# Editing a minibinder against a pentapeptide repeat protein

The starting design was a 66-residue minibinder set against the loops of a pentapeptide repeat-containing protein from Oscillatoriales.

Target sequence: MKSRILASSVLLLLLCSGCGANSQHLRRLRVSKQCQGCSLERADLKSAVLAGANLRGSHLNRADISGANLFSADLNHASLVGANLRGSDLRVANLSGANLSETNLSGADLSGANLQNANLSGANLENADLSGANLLNAQLIGANTKGANLADIQSEGAIGLGMEEPKAIQ

Starting binder: MTIEELTEALKKIFTPEELEIFLETFRPEGSGKTSNASITVSYDKSKGRVIIKVGDNQFVLKQRPE

A model of the two together, with the target as the first chain:
Amino acid sequence: MKSRILASSVLLLLLCSGCGANSQHLRRLRVSKQCQGCSLERADLKSAVLAGANLRGSHLNRADISGANLFSADLNHASLVGANLRGSDLRVANLSGANLSETNLSGADLSGANLQNANLSGANLENADLSGANLLNAQLIGANTKGANLADIQSEGAIGLGMEEPKAIQ
Amino acid sequence: MTIEELTEALKKIFTPEELEIFLETFRPEGSGKTSNASITVSYDKSKGRVIIKVGDNQFVLKQRPE
């Protein structure tokens, strides 16, 4: 099928924002919040209510999760490469081992989140709240931490900009 | 730490609904069996912080400003 036909329609573009996602998995996530290992690439989850959701090992690359409530969600080892999490609530989410490279986390609330061993390379954390976050061994090379709240982070073994001289800790 | 002290500390951070969700999410039971995972909560009164350990996960939370 020609991708130009799909891209030439505004309605088709909106549907294509979720065209990588398994429709059964997306329904299961929205109904039960239990979606371990789900295929959710490019899913449209904007403003979704996903507090406490089980998303362990799920595939969320390039998904739109902006403004979503992911409070206390379990995203352990999830893949979120290039996902949009702008302004989302990720307080006390488990993102340990997650791949968040190139993810837009600007303005997100990550306070108290577990990001141990997470890959945040190239992520946009501008104005994000990371206070109390666990960044043990996290990779942040190329991440934008301008304006981020880095108070009380745990950063042993973390690599990248902002880990050498975090403003909020000084 | 007593249950009452723990509850009071967590109420300064979470709403009752949020607390229920947090504890349900991170208190896993094994597949049809009792999990040995424990929940450990400690309160650092000098910094107004609550440290919560659930299995291999650790969360450090600030109390909301009074």

The binder's helix 2 and a nearby loop lay over target A51, F71, S72 and V92, with binder E18 forming a salt bridge to target R91. Strand 3 ran from target V92 toward G132, D152 and Q154.

All structures and binding effects here are model predictions, and experiments might disagree. Each step edited the baseline, the best binder so far.

## Step 1: F22Q + N57Q + V60H

F22 packed against target S72 and V92, N57 hydrogen-bonded to target N94 and N114, and V60 rested on target G132 and Q154. In silico, the edits lowered affinity, so the baseline stayed. No reliable pose emerged. Replacing two nonpolar contacts with polar side chains may have contributed.

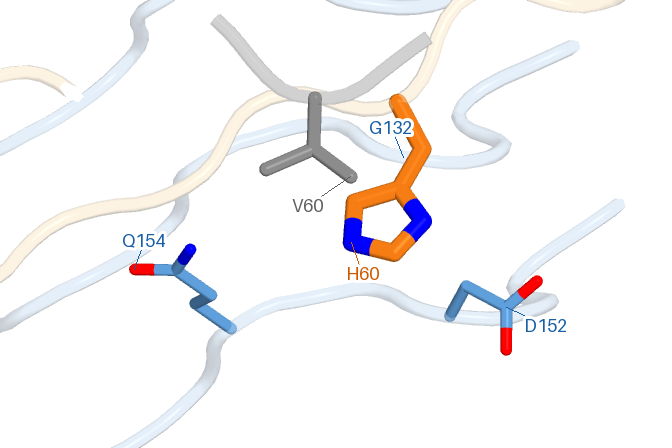
V60H near target G132, D152 and Q154, with the old side chain gray, the new one orange and target residues blue. These views use one predicted model apiece and draw its polar contacts as dashes; only those that persist from model to model count as bonds in the text.

## Step 2: I13A + K47R + F59M

I13 in helix 1 and K47 in a loop had no steady target contact, while F59 in strand 3 lay against target V92 and N114. The variant was predicted to bind tighter and became the baseline.

The pose shifted. M59 kept the V92 contact, and N57 lost its bond to target N94. Binder R47 and R49 both formed salt bridges with target D152, Q58 packed against target Q154, and V60 gained a backbone hydrogen bond to target G132. These gains plausibly helped, though no edit was isolated.

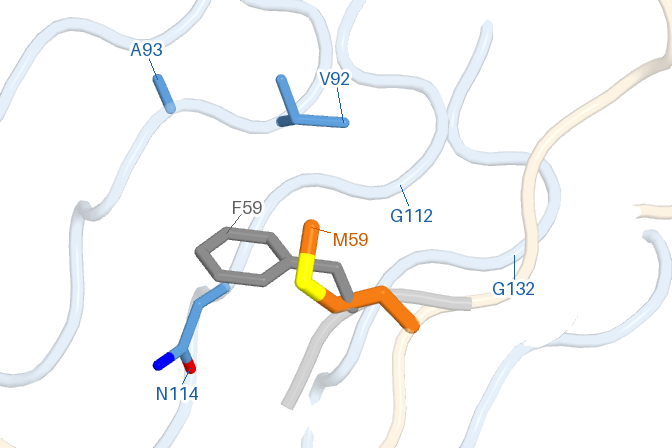
F59M near target V92, G112 and N114.

## Step 3: T25Y

T25 in helix 2 sat against target G52 and hydrogen-bonded to target S72. Predicted binding went down, and the edit was dropped. No convincing pose remained, probably because a large ring could not fit where threonine's short hydroxyl-bearing side chain had.

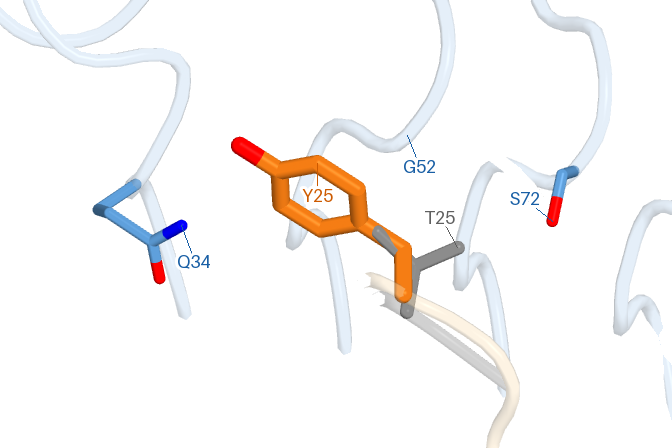
T25Y near target G52 and S72.

## Step 4: N57E

N57 in strand 3 now only grazed target Q116 and N134. Relative to the baseline, the edit seemed to leave modelled complex formation unaffected, and it was not kept. E57 found no steady partner, suggesting the asparagine had contributed little. The Q58 packing and V60 backbone bond also disappeared, without evident cost.

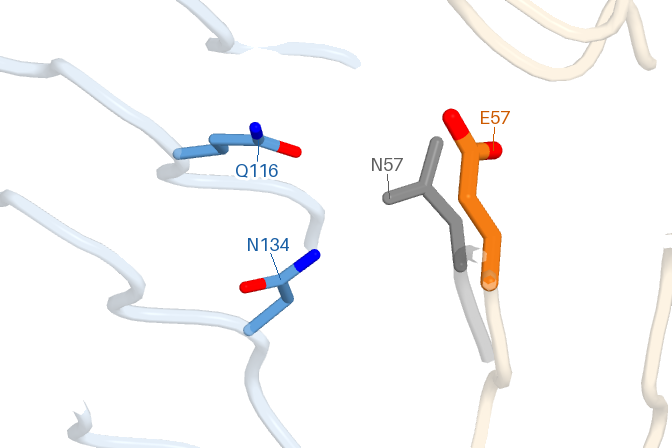
N57E near target Q116 and N134.

## Step 5: E18G + F22D + K62E

E18 lay against target F71 and paired with R91, though close to the like-charged target D89. F22 covered target F71 and V92, and K62 brushed target S131. With these edits installed, the binder was predicted to be far inferior. It had no dependable pose and was discarded. Losing the salt bridge and putting charge on a hydrophobic patch were both plausible causes.

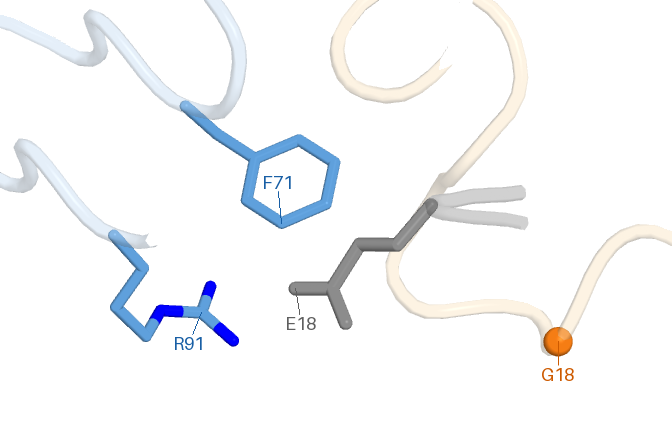
E18G near target F71 and R91, with the variant laid onto the earlier pose.

## Step 6: V41A

V41 in strand 1 made no steady target contact. In silico, the edit raised affinity, giving a new baseline. A41 made no contact either, but N57 gained a hydrogen bond to target N134, while Q58 lost its packing on target Q154. The smaller side chain may have acted indirectly, by letting the binder's strands settle differently.

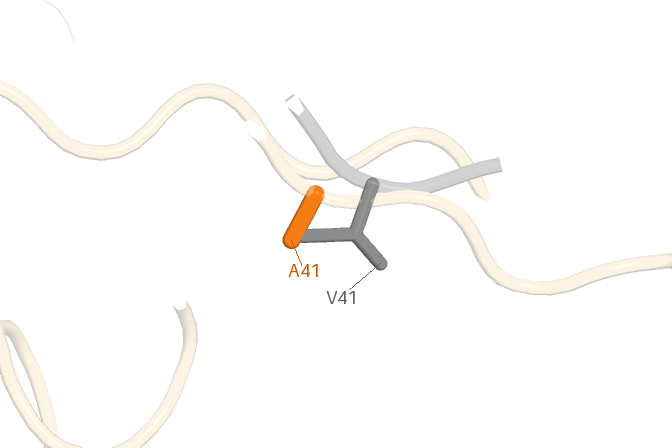
V41A, with no target residue close enough to draw.

## Step 7: F14W + S31E + Q58R

Loop residue F14 touched target F71 and V92, S31 had no steady partner, and Q58 made a backbone hydrogen bond to target Q154. The variant was predicted to bind more weakly and was set aside.

W14 kept both contacts and E31 made none, but R58 only skimmed Q154. N57 and M59 lost their target contacts, and binder R27 approached target R56. A loosened strand 3 and charge repulsion could explain the decline.

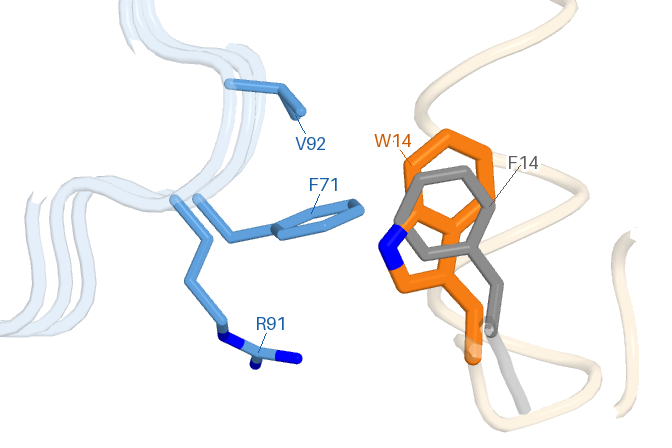
F14W near target F71, R91 and V92.

## Step 8: E18W + M59H + L61Y

E18 paired with target R91. On strand 3, M59 packed against target V92 and G112, and L61 against target V92 and S111. Computed binding fell sharply, leaving the baseline in place. No pose was trustworthy. The edits removed the salt bridge and probably crowded V92 with rigid, partly polar rings.

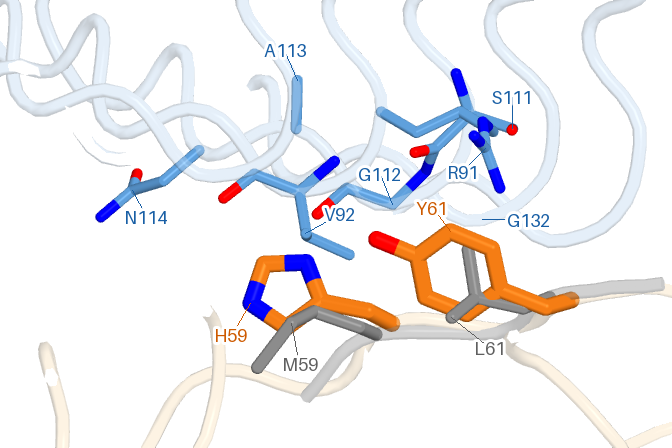
M59H + L61Y near target V92, S111 and G112, with the variant laid onto the earlier pose.

## Step 9: I21V + L61K

I21 in helix 2 rested on target A51 and F71, and L61 on target V92 and S111. Relative to the baseline, the pair strongly disfavored complex formation in the model and was dropped. No clear pose formed. Valine may have reached less far, while lysine brought charge to a nonpolar contact.

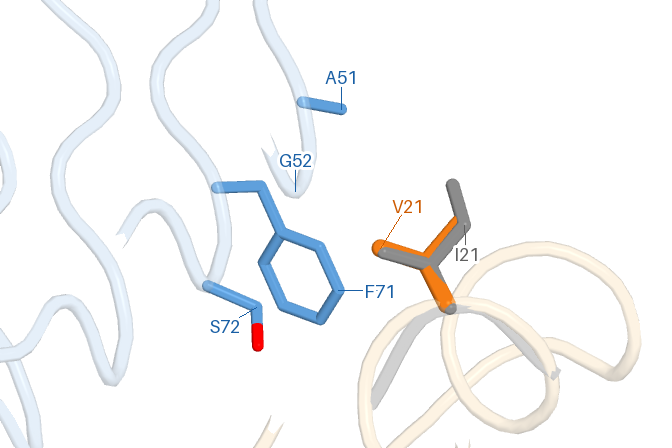
I21V near target A51 and F71.

## Step 10: E18R + M59E + L61F

E18 faced target R91, while M59 and L61 shared target V92. With these edits, the binder was expected to be much inferior, and the baseline stood. The pose was unresolved. Arginine would likely repel R91, and glutamate would be costly to bury against V92.

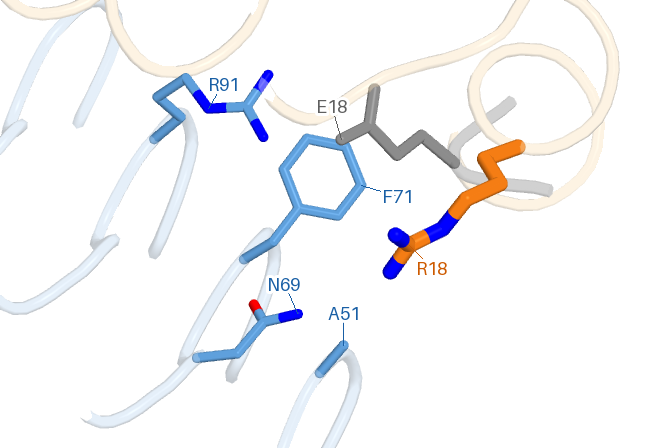
E18R near target F71 and R91, with the variant laid onto the earlier pose.

## Step 11: I21Y + G30S

I21 touched target A51 and F71, and loop residue G30 had no steady partner. In silico, affinity dropped steeply, so neither edit was kept. Y21 retained both contacts and S30 made none, so the contacts did not explain the loss.

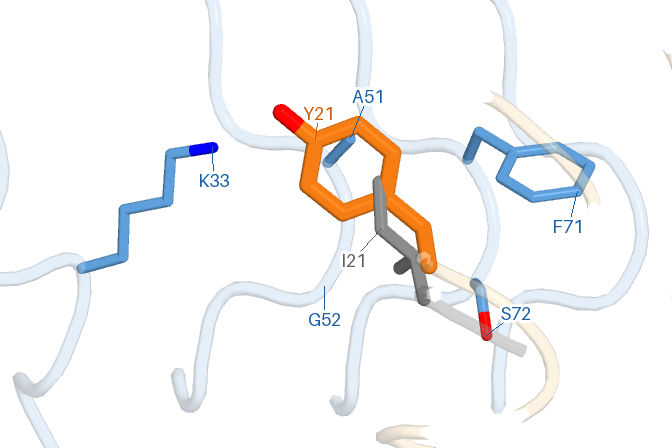
I21Y near target A51, G52 and F71.

## Step 12: A13H + Q58E + L61Y

A13 grazed target R91, Q58 bonded through the backbone to target Q154, and L61 lay on target V92 and S111. The variant was predicted to bind far more weakly and was discarded. It lacked a credible pose. Every variant replacing L61 had fared badly, suggesting leucine fitted well, although it was never changed alone.

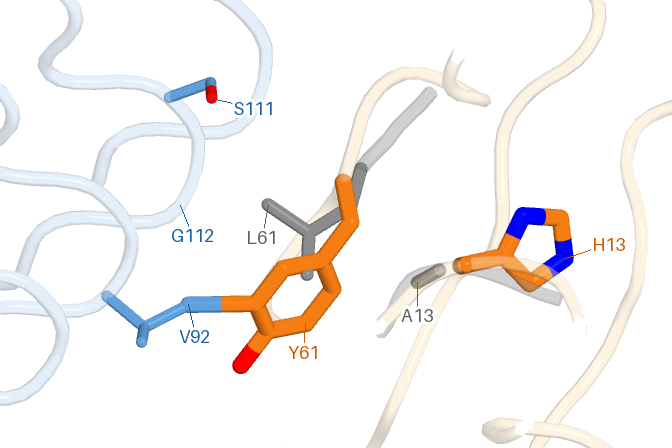
L61Y + A13H, shown with target V92, S111 and G112.

## Step 13: I21M + F26S + Q58M

I21 lay on target A51 and F71, F26 in helix 2 now just brushed target S72 and V92, and Q58 bonded to target Q154. Predicted binding stayed about flat, and the baseline was retained.

M21 kept its contacts and added target G52, S26 had no steady partner, and M58 preserved the backbone bond. Flexible methionine apparently fitted both sites, and the F26 ring seemed dispensable.

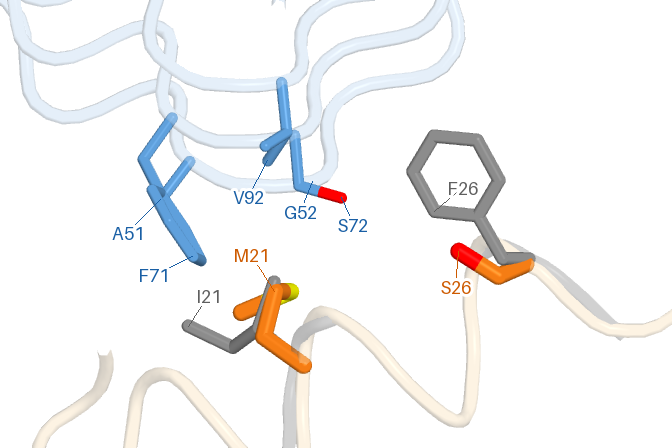
I21M + F26S near target A51, F71, S72 and V92.

## Step 14: F22L + Q58N

F22 covered target F71 and V92, and Q58 held its backbone bond to target Q154. Relative to the baseline, the pair strongly disfavored predicted complex formation and was not kept. No firm pose emerged. Leucine may have been unable to replace the broad aromatic face, though Q58N could share responsibility.

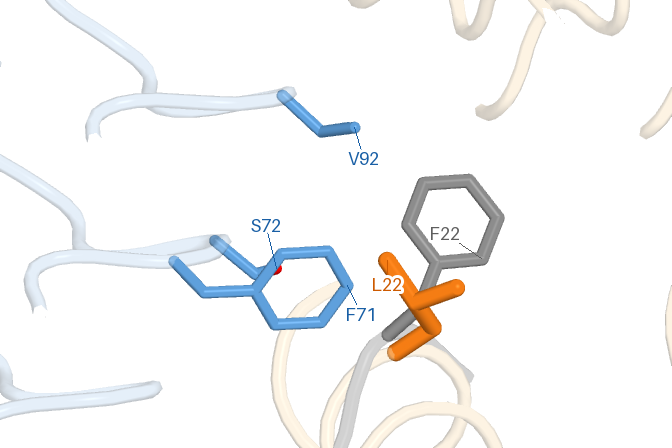
F22L near target F71, S72 and V92.

## Step 15: G32A + N57E

Loop residue G32 had no steady target contact, and N57 hydrogen-bonded to target N134. With both edits installed, the binder was computed to be inferior, so the baseline remained. Neither new residue held a contact. Unlike in step 4, N57E now removed a hydrogen bond, which may explain the difference, although G32A could also have strained the loop.

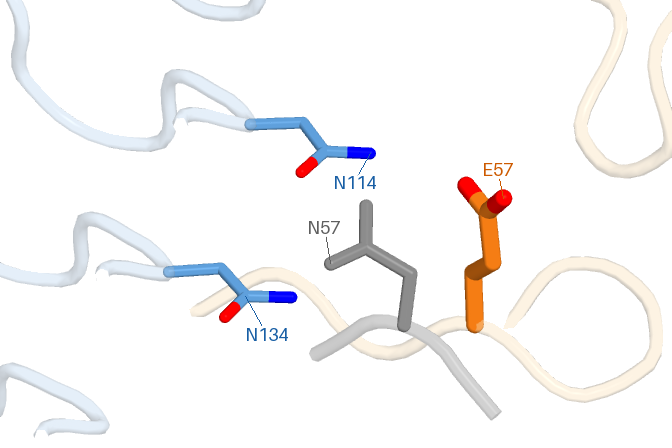
N57E near target N114 and N134.

## Step 16: F26K + E66Q

F26 lightly touched target S72 and V92, and E66, at the C-terminus, had no steady partner. In silico, affinity rose greatly, and the variant became the baseline. K26 hydrogen-bonded to the backbone of target V92, while Q66 remained free. Lysine's long reach probably supplied a bond that serine had not, though removing E66's charge may also have helped.

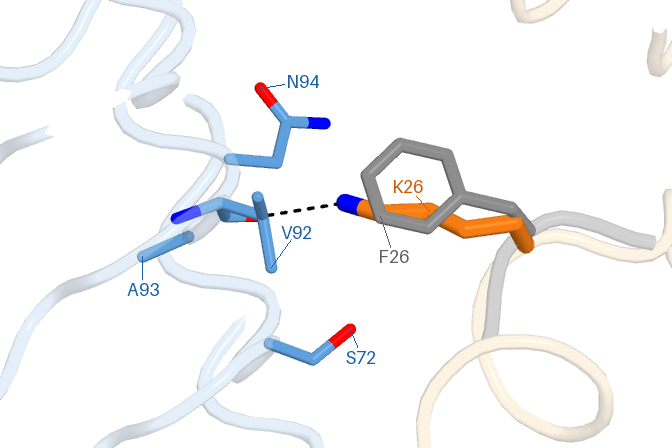
F26K near target S72, V92 and N94.

## Step 17: F22T + T25V + R47E

F22 packed against target F71 and V92, T25 bonded to target S72, and R47 paired with target D152. The variant was predicted to bind much more weakly and was dropped. No stable pose was found. Losing a ring and a hydroxyl while placing an acid near D152 likely undermined both ends of the interface.

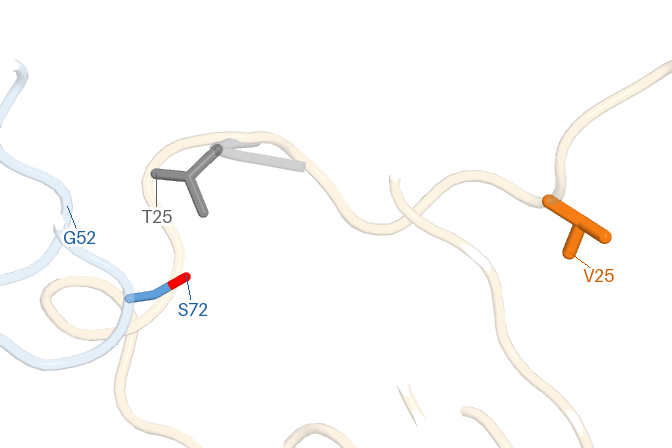
T25V near target G52 and S72, with the variant laid onto the earlier pose.

## Step 18: A9V + V60T

A9 in helix 1 had no steady target contact. V60 packed against target D152 and made a backbone bond to target G132. Predicted binding went up, and both edits were kept. The contacts were unchanged and offered no explanation. Threonine might suit the acidic neighbor better while preserving valine's strand-favoring shape.

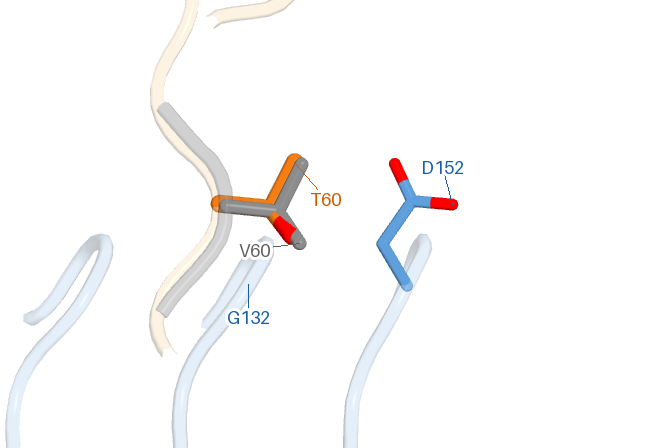
V60T near target G132 and D152.

## The resulting design

The best design combined A9V + I13A + F26K + V41A + K47R + F59M + V60T + E66Q. It was predicted to bind far better than the start, with a confidently modelled interface.

Final binder: MTIEELTEVLKKAFTPEELEIFLETKRPEGSGKTSNASITASYDKSRGRVIIKVGDNQMTLKQRPQ

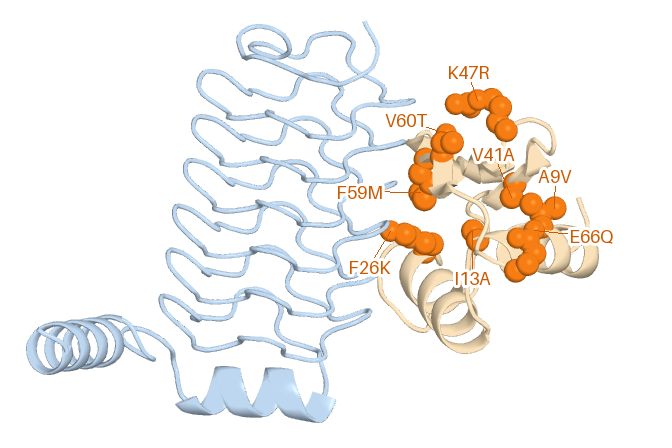
The final complex, with the target pale blue, the binder pale orange and side chains that differ from the start as orange spheres.

## What this target wants

The predictions favored hydrophobic cover for target A51, F71 and V92: aromatic rings at binder positions 14 and 22, isoleucine or methionine at 21, methionine at 59 and leucine at 61.

Around that patch they favored matched polar partners. Binder E18 paired with target R91, T25 with target S72, K26 with the target V92 backbone, N57 with target N134, and R47 and R49 with target D152. Binder Q58 and T60 secured strand 3 through backbone bonds to target Q154 and G132.

The predictions disfavored charge on the hydrophobic patch, reversed salt-bridge charges, smaller side chains at 22, and rings at 21, 25 or 61. Apart from T25Y, these warnings came from combined edits, so each is tentative.